Substitutions in an antibody Fv modelled against a Psychrobacter DUF6559 protein

The target is a DUF6559 family protein from an uncultured Psychrobacter species, and the sequence used may be a single domain of it. The binder is an antibody Fv, numbered sequentially along each chain.

Target sequence: MKLFASYANFKKDCAIHAYMVRLPTMLSANYDRSERYTPEQVIKSIEISTLPQDYKSYAVAMFCDRDAFERYYQTADAPWVYDEIRAKIARLHFRGYISFSVADVYSVSDACNSSSSSGCSSDSGSSDGGGGD

Starting design: VH: DVQLQESGPSLVKPSQTLSLTCSVTGDSIARNSWSWIRKFPGNRLEYMGYVTPLGVTLYNPSLKSRISITRDTSKNQYYLDLNSVTTEDTATYYCANGSLSYWGQGTLVTVSA VL: DIVLTQSPATLSVTPGNSVSLSCRASQSVSYSLHWYQQKSHESPRLLIKAADIRESGIPSRFSGSGSGTDFTLSINSVETEDFGMYFCQQSLGWPYTFGGGTKLEIK

Here is the predicted structure of the unmutated complex.
């Protein structure tokens, strides 16, 4: 039970890291650098890429505000969904600071990309992806 | 119709733990989010934290690690524990759902020696 | 934290007149701004959610407007039961925060 839960969390943590590192470059290239994006922009960027396809809602919560997320996923009656997702991202990458911004995500992405290595790390779990591309 | 009722002590000594219970009727606490709010003397309101249907807790950073919110779904109750209280924790405490559309009546908790 | 500044702190009005209460956020909260009324010895009561959506059972003389950083609660033709405290609250960013309140009192 704990072994399977740990493996599932590992896959999710890896997806979150990949979105944080790789998605800002794609978003800025396609839609210019911005302090927020639409869910459609985030989803389309993931769908045309090699990024993980199973955790797109985490990317939407990362780059979009609550209002946009709730309209896209129709979660107005379940407002905790956005907070649960952002709490996970914040615990992994922002020391629990749920109020992180898209600018904060860009800072992480820029640091990882300027080092030109897959060894860029945060306080989260493993993120040593297999591929460089 | 959802109804919430706070219960617990009205007087707590400094350094002790403030413990409150919210009893919920008209909805299952497993299906919604549930919060604690407090109102200080002088009309300042603070959103203390809430618990989600999955049991995830979000706490106001101003309370640091002193706050704990827990649930007992079999009793349809959720709880506030606030550790190491001081006189500055004197306030009226409210339970509410996460979106604050339903509120309990509030309970005044005084922290004094 | 997102700071909500309400003005004025106290608003004196003769019943029948209309008033506007201001809430200003330290950064954009989009439309995630809510208004509450609290009368003496009562719990807060949700009036307006999401900037301009009146909660069920709230009289039509209450209306909300604004987005981003500047929000207004309007009360058209104030009635004697409307006197009390009014608070704004944001739910865009954690932690959620309240304004300091506006006291509406009889002139």
């Amino acid at each position: 039970m704990k072994l399977f839960a740990s493996y599932a969390n590992f896959k999710k943590d890896c997806a979150i890291h990949a979105y944080m590192v790789r998605l800002p470059t794609m978003l800025s290239a396609n839609y210019d650098r911005s302090e927020r994006y639409t869910p459609e922009q985030v989803i389309k960027s993931i769908e045309i890429s090699t990024l993980p396809q199973d955790y797109k809602s985490y990317a939407v919560a990362m780059f979009c505000d609550r209002d946009a997320f709730e309209r896209y996923y129709q979660t107005a009656d379940a407002p905790w969904v956005y907070d649960e997702i952002r709490a996970k991202i914040a615990r992994l990458h922002f020391r629990g600071y749920i109020s992180f911004s898209v600018a904060d995500v860009y800072s992480v992405s820029d640091a990882c990309n300027s080092s030109s290595s897959s060894g860029c790390s945060s306080d989260s779990g493993s993120s040593d992806g297999g591929g460089g591309d | 119709d959802v109804q919430l009722q706070e219960s617990g002590p009205s007087l707590v000594k400094p350094s002790q733990t403030l413990s409150l219970t919210c009893s919920v009727t008209g909805d299952s606490i497993a299906r919604n989010s549930w919060s604690w709010i407090r109102k200080f003397p002088g009309n300042r309101l603070e959103y203390m934290g809430y618990v989600t249907p999955l049991g995830v807790t979000l706490y106001n950073p101003s309370l640091k690690s002193r706050i704990s919110i827990t649930r007992d779904t079999s009793k349809n109750q959720y709880y506030l524990d606030l550790n190491s209280v001081t006189t500055e924790d004197t306030a009226t405490y409210y339970c509410a759902n996460g979106s604050l559309s339903y509120w309990g009546q509030g309970t005044l908790v005084t922290v004094s020696a | 934290d997102i700071v909500l500044t309400q003005s004025p702190a106290t608003l004196s009005v003769t019943p029948g007149n209309s008033v506007s209460l201001s809430c200003r956020a330290s950064q954009s909260v989009s439309y995630s701004l809510h208004w509450y009324q609290q009368k003496s010895h009562e719990s807060p009561r949700l009036l307006i959610k999401a900037a301009d959506i009146r909660e069920s059972g709230i009289p039509s003389r209450f209306s909300g407007s604004g987005s981003g950083t500047d929000f207004t609660l309007s009360i058209n033709s104030v009635e004697t039961e409307d006197f009390g405290m009014y608070f704004c609250q944001q739910s865009l960013g954690w932690p959620y925060t309240f304004g300091g309140g506006t006291k509406l009192e009889i002139k």

The site on the target comprises Arg66, Asp67, Arg71, Pro79, Trp80, Asp83 and Glu84 in helices, and Arg36, Asp65, Asp77, Ile98 and Ser99 in loops. Initially the heavy chain mainly faces Trp80, Asp83 and Glu84, while the light chain meets Asp65 to Asp67 and reaches Asp83, Ile98 and Ser99. Every structure and effect reported here is computed, not measured. Each design is made from, and compared with, the running best.

1. With heavy-chain L58E and G98S and light-chain E55F, computed binding goes down sharply, and the starting design remains the running best. No reliable binding pose is found. Heavy-chain Leu58 lies against target Asp83 and Ile98, so a glutamate would bring negative charge beside a carboxylate and a hydrocarbon. The other two positions have no consistent contact, but cannot be cleared of blame.

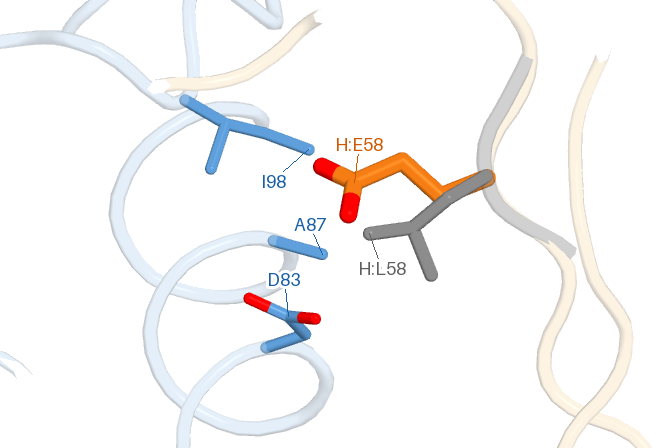
Heavy-chain L58E laid onto the earlier pose, with the old side chain in gray, the new one in orange, and target Asp83, Ala87 and Ile98 in blue. The close-ups each come from a single predicted structure, whose polar contacts are dashed; a bond that most other predictions lack is treated as absent in the text.

2. Heavy-chain P53A is predicted to destabilize the complex greatly and is discarded. Pro53, in CDR-H2, rests on target Trp80, and with alanine the model cannot place the antibody with confidence. Proline rings sit well against aromatic faces and also restrain the backbone, so alanine probably sacrifices contact, loop shape or both.

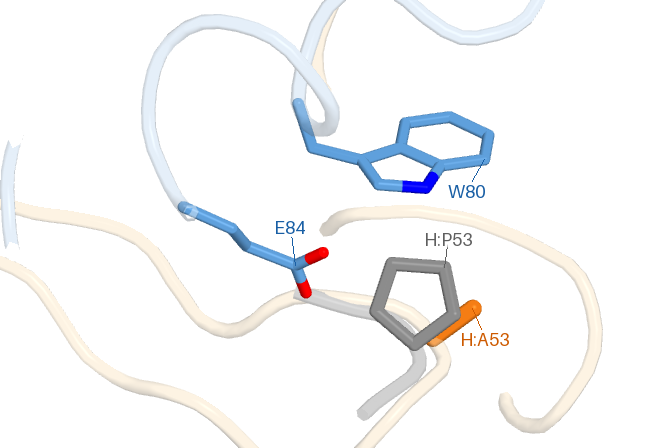
Heavy-chain P53A laid onto the earlier pose, with target Trp80 and Glu84.

3. For heavy-chain S33F, T52N and L54R together, the predicted effect is strongly negative, and none is kept. Ser33 and Thr52 both touch target Trp80, Thr52 hydrogen-bonds to Glu84, and Leu54 lies against that glutamate. The variant has no dependable pose. Phenylalanine may crowd the tryptophan and asparagine may misplace the hydrogen bond, but the substitutions cannot be judged separately.

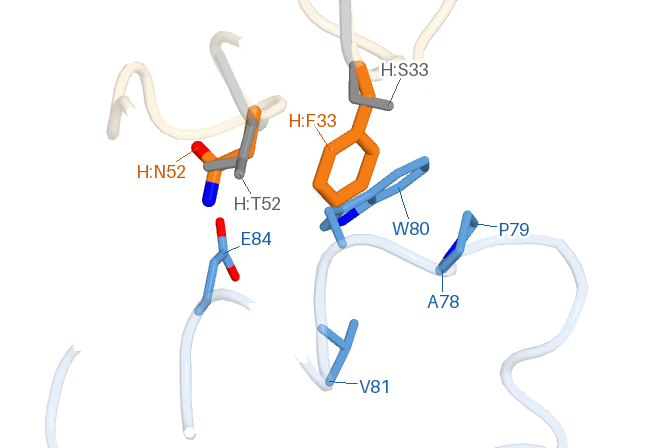
Heavy-chain T52N and S33F laid onto the earlier pose, with target Pro79, Trp80, Val81 and Glu84.

4. Heavy-chain N32Y sends computed binding far down and is dropped. Asn32, in CDR-H1, contacts target Trp80, whereas the tyrosine variant yields no trustworthy complex. Aromatic rings can stack favorably, but this position may lack the room or geometry for one.

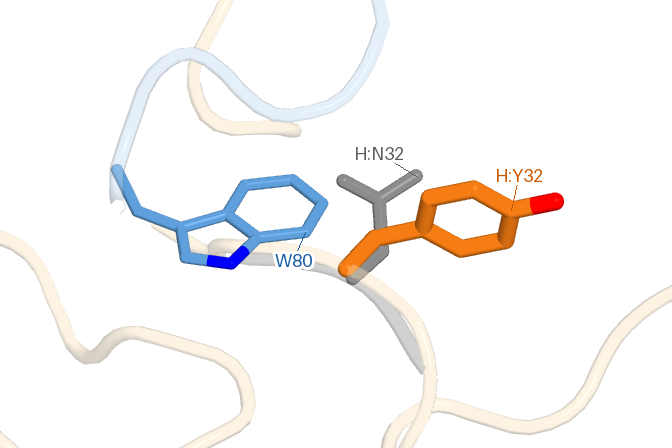
Heavy-chain N32Y laid onto the earlier pose, with target Trp80.

5. Heavy-chain L54N is predicted to stabilize the complex, and this design becomes the running best. Leu54, in CDR-H2, offers only a nonpolar surface to target Glu84. Asparagine keeps the contact and adds a hydrogen bond, which suggests that a polar donor suits this carboxylate better than a hydrocarbon does.

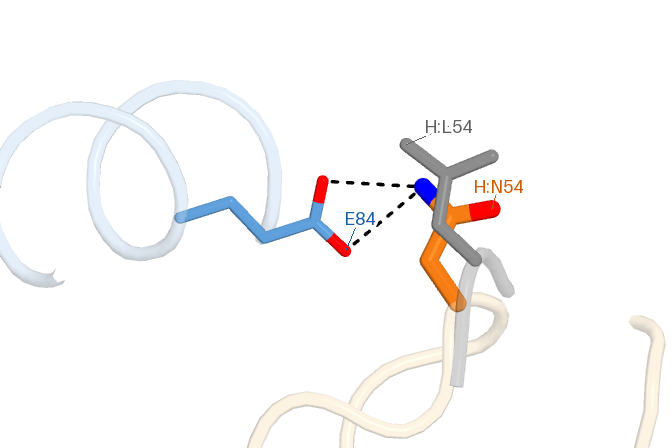
Heavy-chain L54N with target Glu84.

6. When heavy-chain S33G is combined with light-chain Y31R and S91A, computed binding goes up, and all three are carried forward. In CDR-L1, the backbone hydrogen bond from Tyr31 to target Asp67 gives way to an arginine lying against that aspartate, though also near the like charge of target Arg71. Light-chain position 91 retains its backbone hydrogen bond to Arg66, and heavy-chain position 33 only grazes Trp80 before and after. The pose shifts, bringing heavy-chain Asn32 back onto Trp80, together with Tyr50. Light-chain Ser30 and Ser32 lose their earlier hydrogen bonds to Asp67, and Ser30 gains one to Asp65. The gain may come from this reseating and cannot be assigned to one substitution.

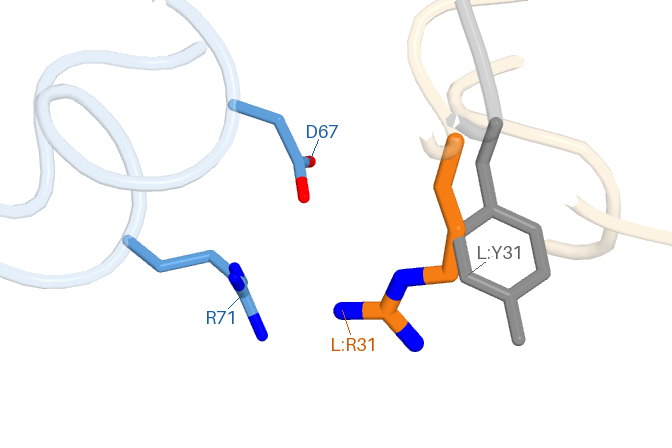
Light-chain Y31R with target Asp67 and Arg71.

7. Heavy-chain S99R leaves computed binding essentially unchanged, so the running best keeps its serine. That CDR-H3 residue just brushes target Pro79, while arginine lies against Pro79 and Asp77 and forms a salt bridge with the latter. The added contacts do not explain the flat result, though the cost of desolvating and ordering a long charged side chain may offset them.

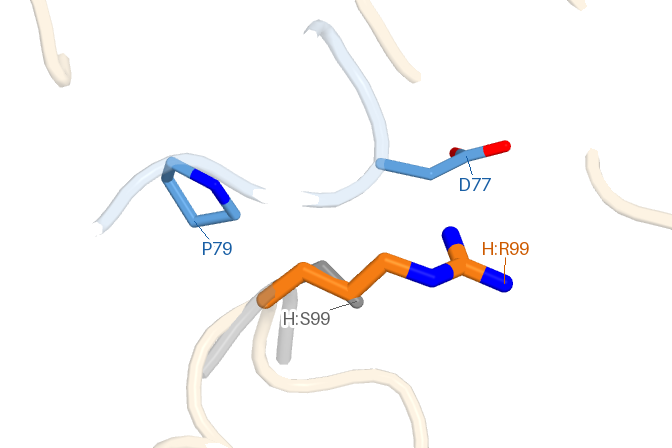
Heavy-chain S99R with target Asp77 and Pro79.

8. The predicted effect of light-chain L92S is positive, and the serine joins the running best. Leu92, in CDR-L3, presses against target Asp65, whereas serine has no persistent contact. Nearby, light-chain Arg31 gains a salt bridge with Asp67, and Ser30 stops packing against that aspartate. Removing a bulky nonpolar group from an acidic patch plausibly leaves Asp65 better solvated and lets the neighboring loop settle.

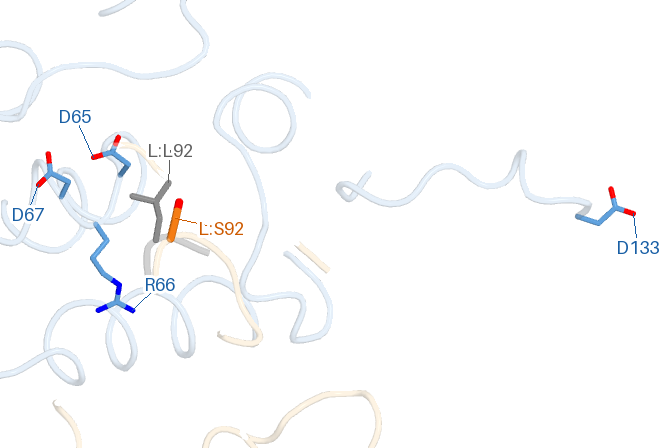
Light-chain L92S with target Asp65, Arg66, Asp67 and Asp133.

9. Heavy-chain P53V and V56A, with light-chain R31F, are predicted to destabilize the complex severely and are set aside. No convincing pose emerges. The substitutions remove the proline from target Trp80, shorten the side chain against Glu84, and eliminate the charge that pairs with Asp67. The proline's loss could be sufficient, given the second design, but the other two may contribute.

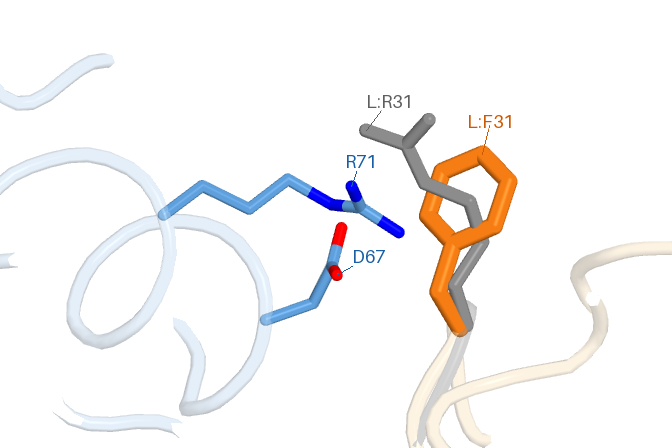
Light-chain R31F laid onto the earlier pose, with target Asp67 and Arg71.

10. Computed binding goes down steeply with heavy-chain T52R and light-chain R31K and D52Y, so the running best stands. The model finds no secure placement. Heavy-chain Thr52 fits against target Trp80 and hydrogen-bonds to Glu84, where arginine may be too large despite its complementary charge. Lysine preserves the charge facing Asp67, and light-chain Asp52 scarcely reaches Arg71, making the heavy-chain change the likeliest cause, though an unproven one.

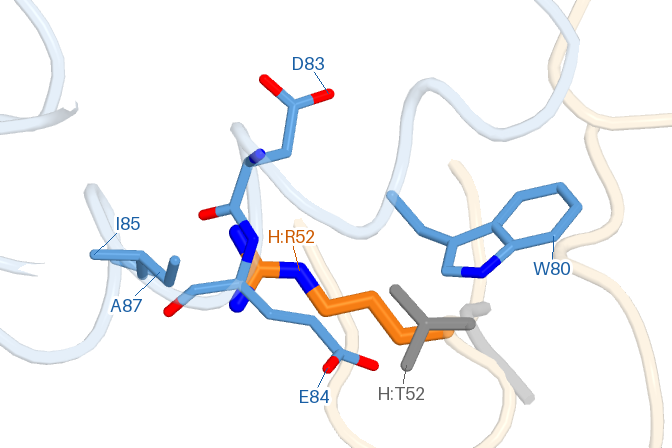
Heavy-chain T52R laid onto the earlier pose, with target Trp80, Asp83 and Glu84.

11. Heavy-chain L58F and S99R, together with light-chain S32Y, have a negative predicted effect and are not retained. Phenylalanine extends the leucine's contacts with target Asp83 and Ile98 to Glu84 and Ala87. Tyrosine trades a hydrogen bond to the Asp67 backbone for one to Glu70, and lies against Arg66 and Asp67. The arginine, however, holds no steady contact, although the serine it replaces now rests on Asp77 and Pro79. The pose moves, and light-chain Ser92 gains a backbone hydrogen bond to Arg66, but heavy-chain Asn32 and Tyr50 leave Trp80, and Tyr50 stops packing on Asp83. The larger side chains seem to gain local contacts at the expense of the central ones.

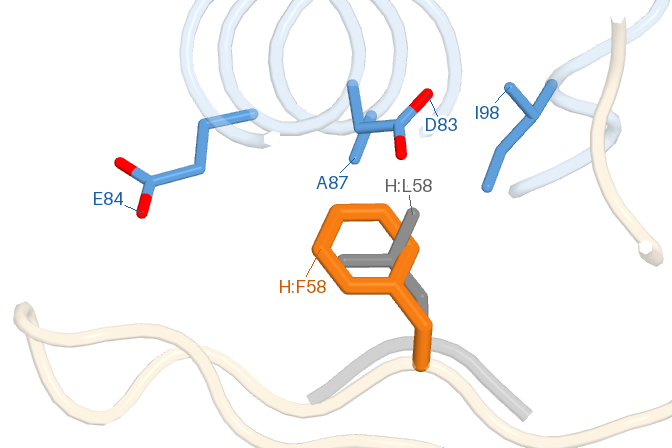
Heavy-chain L58F with target Asp83, Glu84, Ala87 and Ile98.

12. With heavy-chain N32I, computed binding goes down, and asparagine stays. Both residues touch target Trp80, so the contacts do not account for the decline. Taken with the tyrosine result, it suggests that this position prefers a compact polar residue to a more hydrophobic one.

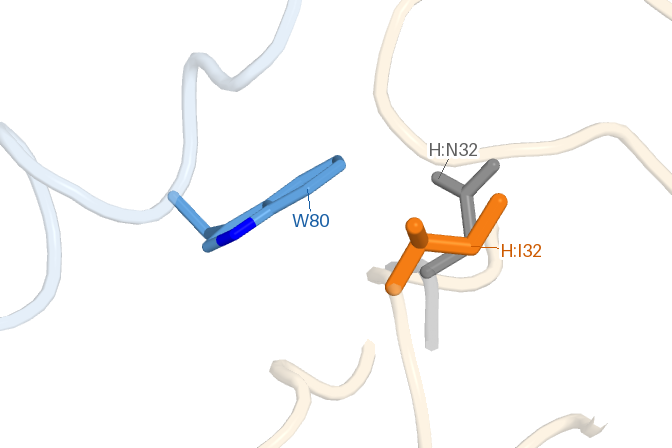
Heavy-chain N32I with target Trp80.

13. The predicted effect of heavy-chain N54G is about neutral, and the running best is unchanged. Glycine gives up the asparagine's packing on target Glu84 but hydrogen-bonds to it through the backbone, while light-chain Ser30 regains contact with Asp67. The advantage over the original leucine therefore seems to lie in having a donor, or in shedding nonpolar bulk, rather than in the asparagine side chain itself.

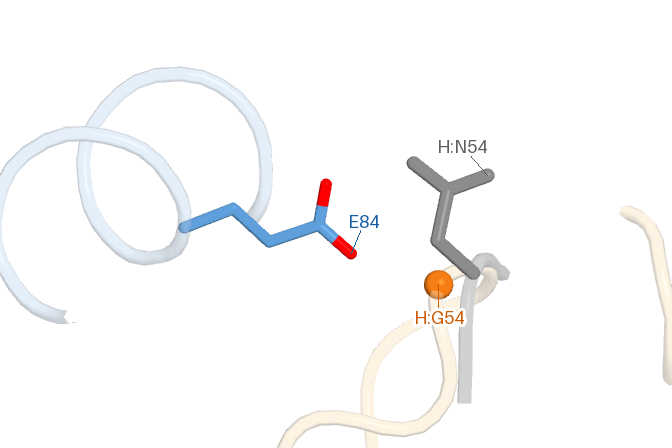
Heavy-chain N54G with target Glu84.

14. Heavy-chain T52V, V56I and G98R are predicted to destabilize the complex heavily and are rejected. The pose becomes uncertain. Valine resembles Thr52 in shape but lacks a hydroxyl to offer target Glu84, and isoleucine adds bulk beside that same residue. Arginine replaces a CDR-H3 glycine that skims Pro79 and Trp80, where space may be short. Any of these could be responsible.

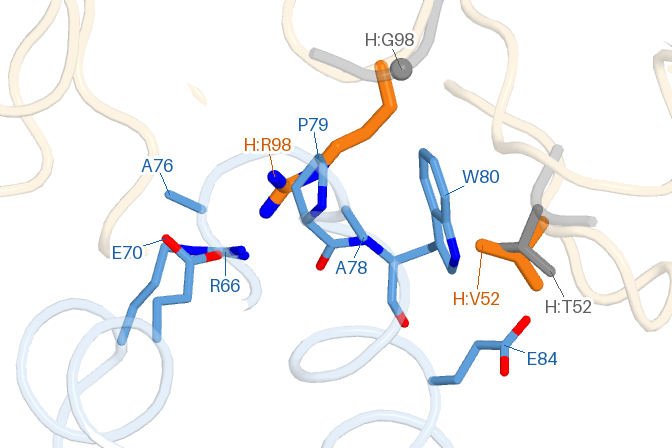
Heavy-chain G98R and T52V laid onto the earlier pose, with target Pro79, Trp80 and Glu84.

The overall best is the eighth design, carrying heavy-chain S33G and L54N and light-chain Y31R, S91A and L92S. Its computed binding is far above that of the starting design, and its interface is predicted with confidence.

Final design: VH: DVQLQESGPSLVKPSQTLSLTCSVTGDSIARNGWSWIRKFPGNRLEYMGYVTPNGVTLYNPSLKSRISITRDTSKNQYYLDLNSVTTEDTATYYCANGSLSYWGQGTLVTVSA VL: DIVLTQSPATLSVTPGNSVSLSCRASQSVSRSLHWYQQKSHESPRLLIKAADIRESGIPSRFSGSGSGTDFTLSINSVETEDFGMYFCQQASGWPYTFGGGTKLEIK

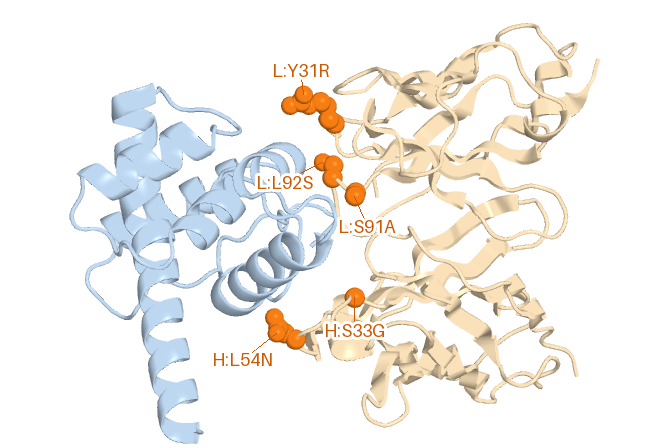
The whole final complex, with the target in pale blue, the binder in pale orange and the side chains that differ from the start as orange spheres.

The predictions favor a close fit around target Trp80, supplied by heavy-chain Asn32, Tyr50, Thr52 and Pro53. Asparagine at 32 and proline at 53 have the clearest support, since single substitutions at each lower computed binding. The target's carboxylates are best met by hydrogen-bond donors: heavy-chain Thr52 and Asn54 for Glu84, with glycine an alternative at 54, and heavy-chain Tyr50 and light-chain Tyr96 for Asp83. Target Ile98 takes nonpolar contact from heavy-chain Leu58 and light-chain Trp94.

Around target Asp65 to Asp67, the favored arrangement is light-chain Arg31 paired with Asp67, serines at 30 and 32, and a small polar residue at 92, with Ala91 and Tyr96 hydrogen-bonding to Arg66. Target Asp77 pairs with light-chain Lys49 in the final model, while arginine at heavy-chain 99 brings no predicted gain. The predictions argue against leucine at heavy-chain 54 or light-chain 92, where it abuts a carboxylate, and against added bulk around Trp80. They also discourage replacing heavy-chain Thr52, although that position is only ever changed alongside others.